The surface covered by the nanobody was a mostly helical patch on a TusA-related sulfurtransferase from Marinomonas. The target's Pro21, Leu24, Leu25, Met29, Tyr56 and Met59 made it largely nonpolar, while Lys28 and Asp52 supplied charge. All structures and binding outcomes described here were predicted by computation, and none was measured in an experiment.

Target sequence: MLPIDTTEYDVFIDALEDRCPMPLLKTKMALTKMSMNGRLCIVASDEGSMKDIPRYIEMSEYIMEQSQIIDGVYMFVIRKGDV

Starting nanobody: EVQLLESGGGLVQAGDSLRLSCAASGRTSSIAVMGWFRQAPGKEREFVAAIIWRDGSTYYADSVKGRFTISRDNAKNTVYLQMNSLKPEDTAIYYCAADTFAFLALLENEEWYDYWGQGTQVTVSS

A model of the two together, with the target as the first chain:
Amino acid sequence: MLPIDTTEYDVFIDALEDRCPMPLLKTKMALTKMSMNGRLCIVASDEGSMKDIPRYIEMSEYIMEQSQIIDGVYMFVIRKGDV
Amino acid sequence: EVQLLESGGGLVQAGDSLRLSCAASGRTSSIAVMGWFRQAPGKEREFVAAIIWRDGSTYYADSVKGRFTISRDNAKNTVYLQMNSLKPEDTAIYYCAADTFAFLALLENEEWYDYWGQGTQVTVSS
């Protein structure tokens, strides 16, 4: 069970049933289309996503606001641009 | 932004060679990967080749390996696709694509690439 209030985010991605590299692809596609200063939340269970998504964000202009594990689920909150 | 312009397409005979060019303009310093895709009549667009800008590493679809060579000219921000031993099944519109981030697991996935050229027709007659 995920105690996440999805209404806090401009985009929410449920990638719990996706395998690498699909969570990363979904993240990139959403950030590309998202408004500046918007916030994306993605949840995933694939262990590869723990590495791929943070690495992509670190090399990008996006900002990782949260990166955590809740009940075996990886949660990332990413902001597009400066606030 | 990045703009891509293909050239070099045409009509050739089976067994001939042809070289495609893709010139990049705009914010070209941000390019991390460039590649070629193709779409034959009645088929889905498919990966052909990609080159990683930073180290020059190249990747090919199995159907073209050994016959096609992707290369680059860093000074001109241009990639080339040398196509040798052409077959009728190579007939397609060839698209140049680029992105600002290279991720090896997604090099063959067209959805990864943000920038696209208009395409150039290659027709190989038997």

Numbering runs sequentially along each chain rather than by an antibody scheme. The nanobody met the target through its CDR3 loop, and every residue numbered 99 or higher here belongs to that loop. Each variant was made from, and compared with, the best design so far, called the template.

The first variant combined Phe103Leu and Leu106Tyr. Phe103 had rested on the target's Leu24 and Asp52, and Leu106 on Pro21 and Leu25. The pair scored far below the template. No reliable pose emerged, so the loss of one ring could not be separated from possible crowding by another.

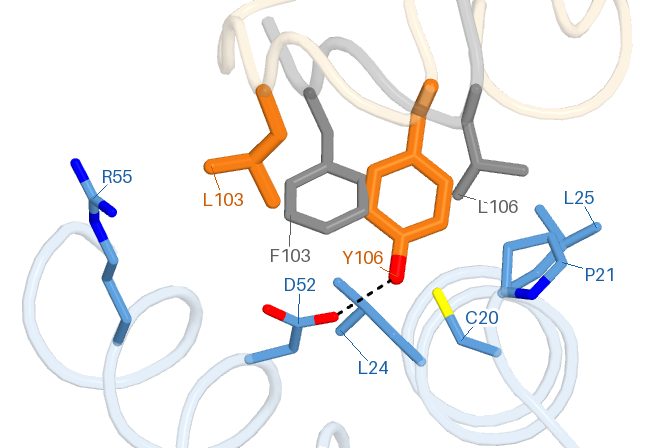
Leu106Tyr and Phe103Leu near target Pro21, Leu24, Leu25 and Asp52, with old side chains gray, new ones orange and target residues blue. In every panel, a dashed line is a polar contact in that particular model; the text follows the consensus of the predictions, so the two can differ.

Asn109Leu, Trp112Glu and Asp114Asn came next. Asn109 had grazed target Leu25, and Asp114 had formed a salt bridge with Lys28. Trp112 had covered Leu24, Leu25, Lys28 and Tyr56, with a backbone hydrogen bond to Lys28. The calculation strongly disfavored this variant and could not place it with confidence. A carboxylate is probably a poor substitute for an indole on so nonpolar a surface, and asparagine cannot form an ion pair.

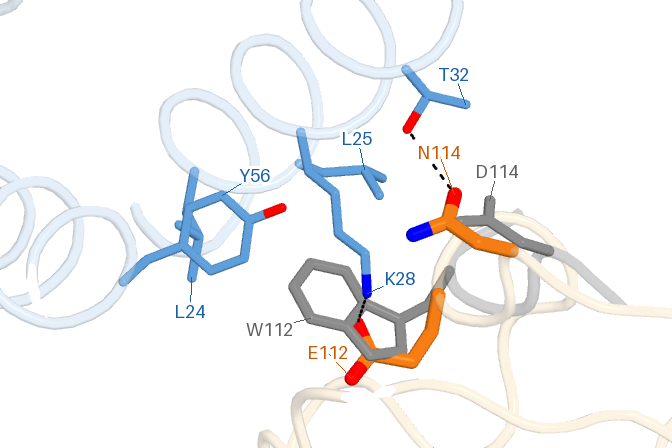
Trp112Glu and Asp114Asn beside target Leu24, Leu25, Lys28 and Tyr56.

Leu106Ile and Asp114Pro altered the leucine lying on target Pro21 and Leu25 and the aspartate paired with Lys28. The modelled interaction became much weaker, with no dependable pose. Proline removes the charge and restricts the backbone, whereas isoleucine branches closer to the main chain; either might have disturbed the loop.

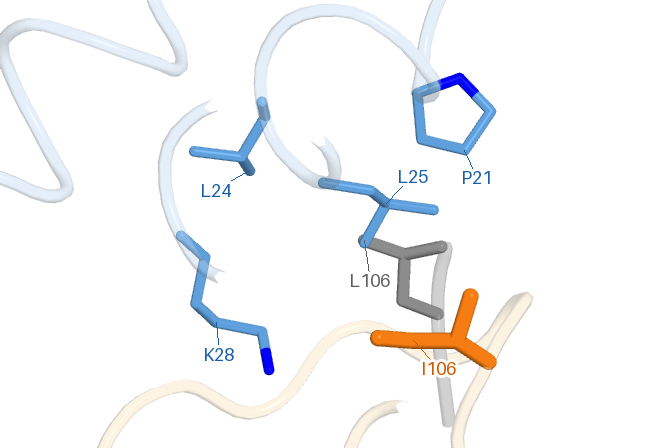
Leu106Ile beside target Pro21, Leu24, Leu25 and Lys28.

Phe101Leu, Phe103Val and Leu106Arg changed side chains that had packed, respectively, against the target's Tyr56 and Met59, Leu24 and Asp52, and Pro21 and Leu25. Together they were predicted to be highly deleterious. The binding geometry was uncertain, plausibly because two rings had been lost and a charge placed against nonpolar residues.

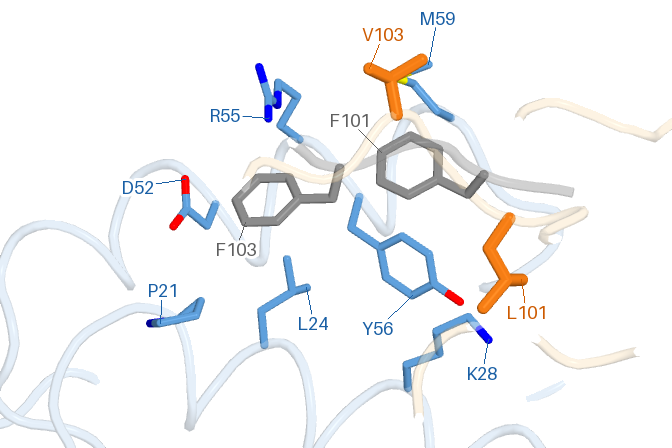
Phe101Leu and Phe103Val, laid onto the template's pose, near target Leu24, Asp52, Tyr56 and Met59.

Phe103Asn, Ala105Pro and Asn109Arg replaced the ring on target Leu24 and Asp52, the alanine on Pro21 and the asparagine at the edge of Leu25. The combination was predicted to be roughly neutral, and the template was retained. Asn103 only brushed Leu24, Pro105 stayed on Pro21, and Arg109 skimmed Met22 and Leu25. Perhaps the phenylalanine had contributed little, or the other mutations offset its loss.

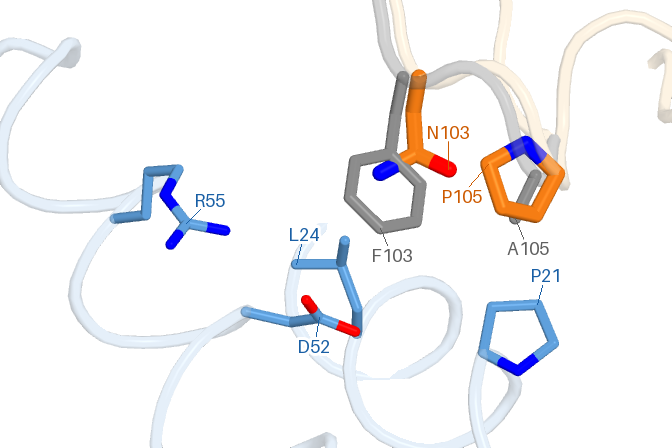
Phe103Asn and Ala105Pro with target Pro21, Leu24, Asp52 and Arg55.

Phe103Trp and Asn109His revisited the contact with target Leu24 and Asp52 and the light touch on Leu25. This variant scored above the template and replaced it. Trp103 kept both partners and added Arg55 and Tyr56, while His109 lay loosely against Met22 and Leu25. The broader indole, able to span aliphatic and aromatic neighbors, was the likelier source of the gain, although it was not tested alone.

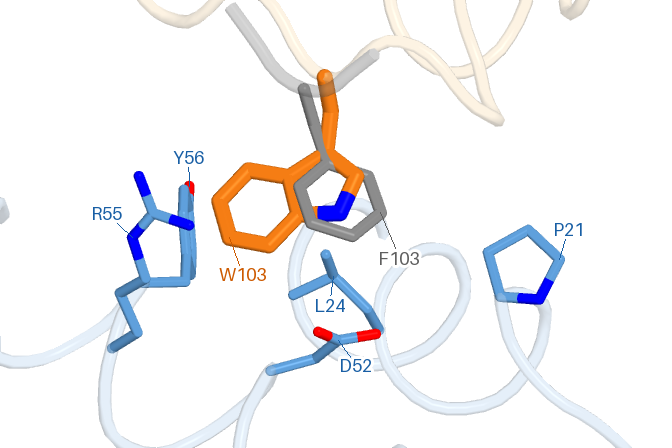
Phe103Trp among target Leu24, Asp52, Arg55 and Tyr56.

Trp103Phe, at the position now covering target Leu24, Asp52, Arg55 and Tyr56, was paired with Leu104Pro, where the leucine had no lasting contact. The modelled interaction weakened. Phe103 reached only Leu24 and Tyr56, and Pro104 found no steady partner. The smaller ring offered one explanation and a proline-constrained backbone another.

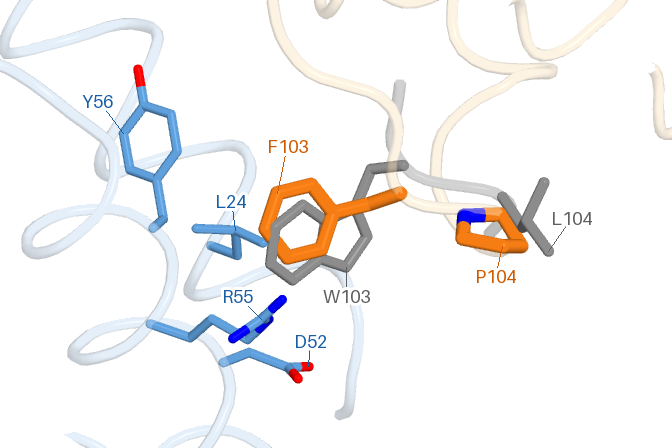
Trp103Phe and Leu104Pro with target Leu24, Asp52, Arg55 and Tyr56.

Glu111Gly removed a side chain from target Leu25 and Met29, and Asp114Thr replaced a salt-bridge partner of Lys28. The calculation favored the variant, which became the template. Gly111 hardly met the glutamate's former neighbors, Thr114 hydrogen-bonded to Lys28, and Trp103 gained contact with Met59. Withdrawing a carboxylate from nonpolar surroundings may have lowered the cost of shedding water, or glycine may have let the loop settle differently.

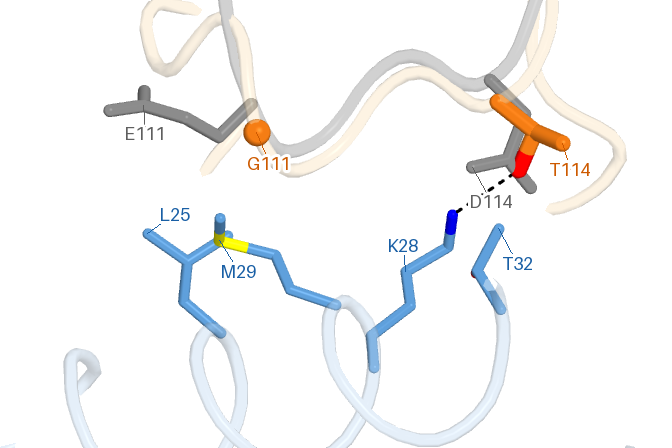
Glu111Gly and Asp114Thr beside target Leu25, Lys28, Met29 and Thr32.

Trp103Phe, Ala105Glu and Thr114Asp altered the indole stretching from target Leu24 to Met59, the methyl on Pro21 and the hydrogen bond to Lys28. The variant scored below the template. Asp114 bridged to Lys28 and hydrogen-bonded to target Thr32, and Glu105 remained on Pro21, but Phe103 held only Leu24 and Asp52. Lost aromatic coverage, or a charge against Pro21, presumably outweighed the new polar bonds.

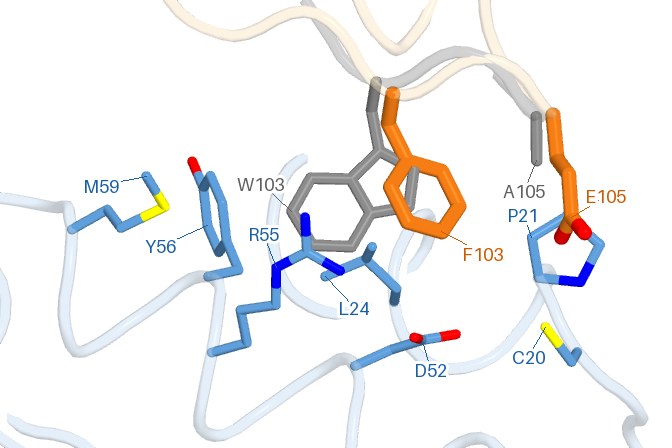
Trp103Phe and Ala105Glu with target Pro21, Leu24, Asp52, Arg55, Tyr56 and Met59.

Asp99Tyr, Phe101Leu and Gly111Asn followed. Asp99 had formed an ion pair with target Lys28, Phe101 had lain on Tyr56, Met59 and Ser60, and Gly111 had just reached Leu25 and Met29. The set was heavily disfavored by the calculation, and its pose was unresolved. Leaving Lys28 without an acidic partner while shrinking the side chain at 101 was a plausible cause.

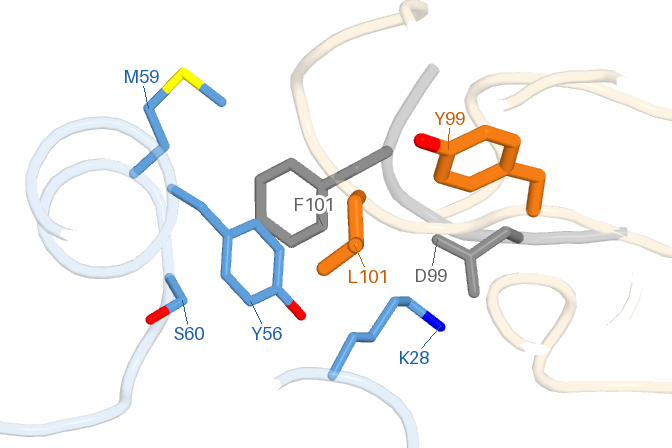
Phe101Leu and Asp99Tyr, laid onto the template's pose, near target Lys28, Tyr56, Met59 and Ser60.

Ala32Gly, in the nanobody's CDR1, was combined with Thr100Arg and Thr114Asp. Of the old residues, only Thr114 had engaged the target steadily, through its hydrogen bond to Lys28. The mutations were predicted to be beneficial, and all three were carried forward. Arg100 formed a salt bridge with target Glu61, and Asp114 paired with Lys28 and hydrogen-bonded to target Thr32. The nanobody's Gly32 made no stable contact, and Phe101 lost its hold on Ser60. Complementary charges around the nonpolar patch probably helped, though no mutation could be credited individually.

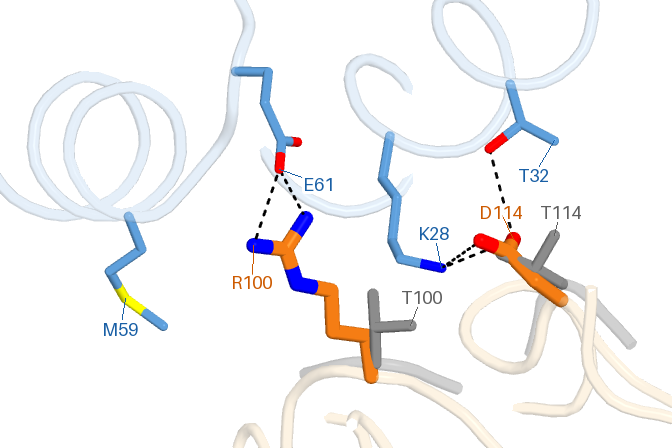
Thr114Asp and Thr100Arg with target Lys28, Thr32, Met59 and Glu61.

Phe101Arg and Leu106Met replaced the ring on target Tyr56 and Met59 and the leucine that now touched Pro21, Leu24 and Leu25. The modelled interaction grew far weaker. Met106 kept the same neighbors. Arg101 lay against Met59 and hydrogen-bonded to its backbone but left Tyr56, and Asp114 lost its bond to target Thr32. The new hydrogen bond apparently did not make up for the changes in packing.

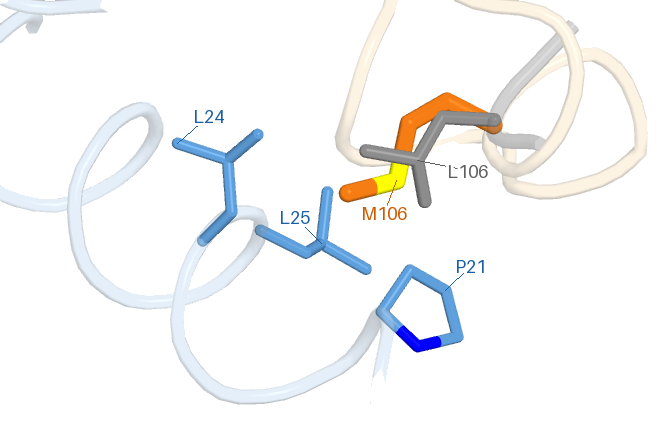
Leu106Met against target Pro21, Leu24 and Leu25.

Leu106Phe enlarged the residue on target Pro21, Leu24 and Leu25, while Asp114Gly removed the side chain bonded to Lys28 and Thr32. This variant scored far below the template. Phe106 retained the leucine's partners, but Gly114 scarcely reached Lys28. The lost polar bonds were the visible change, though the rigid ring may also have fitted poorly.

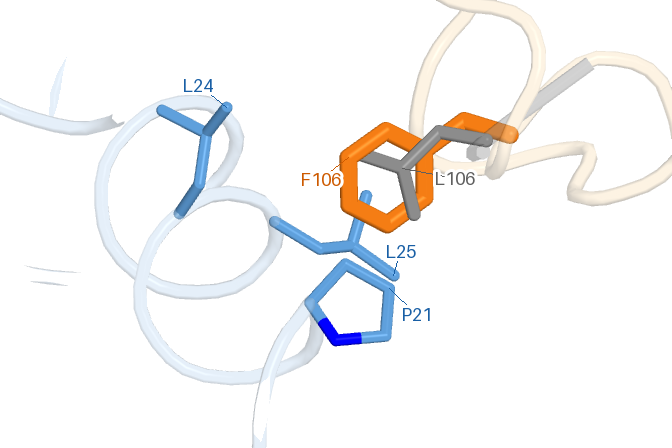
Leu106Phe against target Pro21, Leu24 and Leu25.

Arg100Leu and Leu106Met changed the partner of target Glu61 and, again, the leucine on Pro21, Leu24 and Leu25. The predicted effect was strongly deleterious. Leu100 made no persistent contact, whereas Met106 preserved the existing ones. The missing salt bridge was a likely cause, but methionine had now appeared in two heavily disfavored variants and could not be assumed harmless.

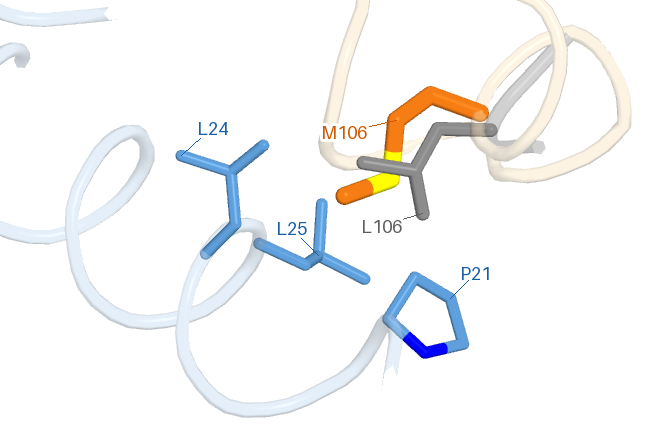
Leu106Met with target Pro21, Leu24 and Leu25.

Trp103Tyr exchanged the indole on target Leu24, Asp52, Arg55, Tyr56 and Met59, and Tyr113Asn changed a residue with no regular target contact. The calculation disfavored them by a wide margin and gave no trustworthy pose. A phenol may have been too small for the site, or Tyr113 may have supported the loop from within.

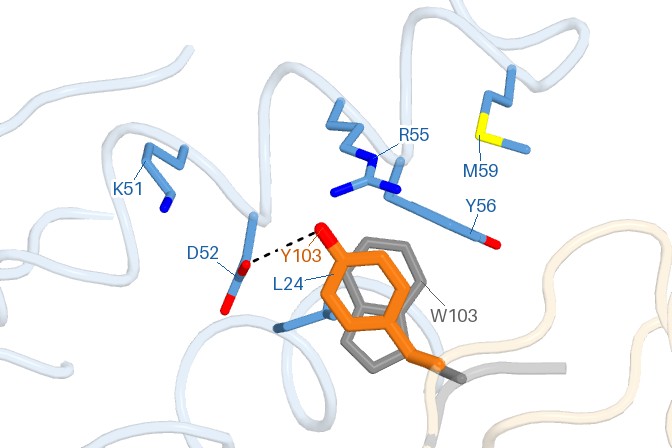
Trp103Tyr among target Leu24, Asp52, Arg55, Tyr56 and Met59.

Phe101Leu and Leu106Lys altered the packing on target Tyr56 and Met59 and on Pro21, Leu24 and Leu25. The variant scored far below the template and could not be positioned reliably. Burying a lysine among nonpolar groups was probably costly, and leucine lacked the flat face of the ring it replaced.

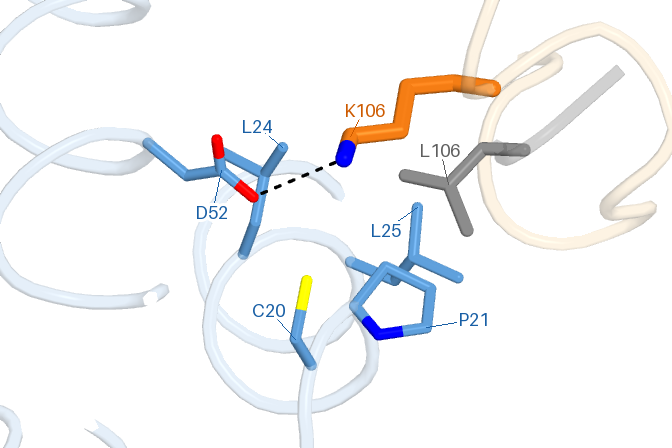
Leu106Lys near target Pro21, Leu24, Leu25 and Asp52.

Phe101Trp and Ala105Val enlarged the ring on target Tyr56 and Met59 and the small residue on Pro21. The modelled interaction became weaker. Both new side chains kept the old partners and gained none, so the contacts did not explain the decline.

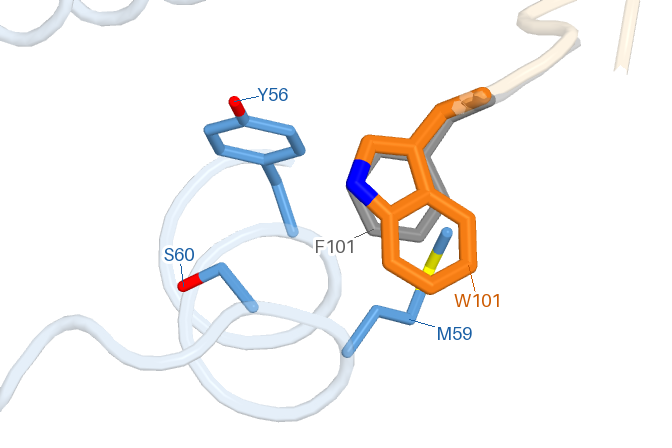
Phe101Trp beside target Tyr56, Met59 and Ser60.

Phe101Gly took the ring off target Tyr56 and Met59, and Gly111Pro stiffened a position that had only grazed Leu25 and Met29. They were predicted to be severely deleterious. Pro111 packed against Leu25 and Met29, but Gly101 had no steady contact. Arg100 also lost Glu61, His109 lost Leu25, and Asp114 lost target Thr32, which suggested a shift across the loop.

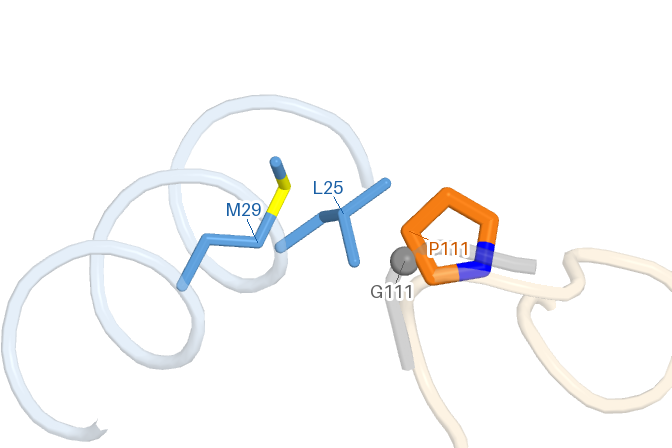
Gly111Pro beside target Leu25 and Met29.

The best design overall was therefore the template carrying Ala32Gly, Thr100Arg, Phe103Trp, Asn109His and Glu111Gly, with the original aspartate restored at 114. It scored far above the starting nanobody, and its interface was predicted with moderate confidence.

Final nanobody: EVQLLESGGGLVQAGDSLRLSCAASGRTSSIGVMGWFRQAPGKEREFVAAIIWRDGSTYYADSVKGRFTISRDNAKNTVYLQMNSLKPEDTAIYYCAADRFAWLALLEHEGWYDYWGQGTQVTVSS

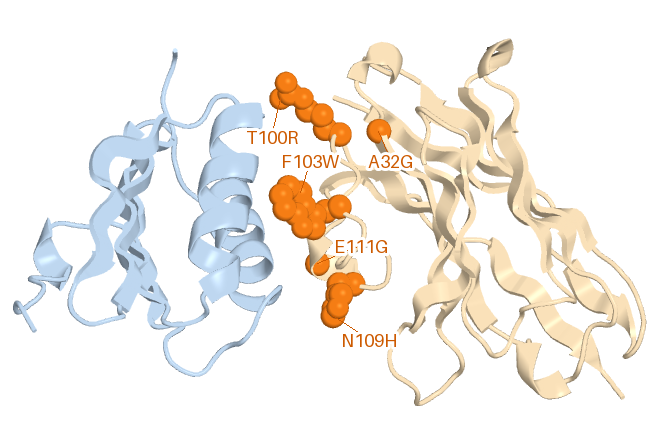
The whole final complex, with the target pale blue, the nanobody pale orange and side chains that differ from the start as orange spheres.

On this target, the predictions favored a CDR3 with a nonpolar center flanked by complementary charges. The center comprised Trp103 across the target's Leu24, Asp52, Arg55, Tyr56 and Met59; Trp112 on Leu24, Leu25, Lys28 and Tyr56; Phe101 on Tyr56 and Met59; and Leu106 on Pro21, Leu24 and Leu25. Around it, Asp99 and Asp114 paired with target Lys28, and Arg100 with Glu61. Alanine at 105, histidine at 109 and glycine at 111 completed the favored arrangement.

Because mutations always came in groups, these preferences remained inferences. Still, every variant that replaced Phe101 or Leu106 was disfavored, even when the substitute was chemically similar. The calculations also argued against putting charge at 101, 106 or 112, exchanging Trp103 for a smaller ring, or removing the charged partners of Lys28 and Glu61, although threonine at 114 was accommodated alongside Glu111Gly while Asp99 remained.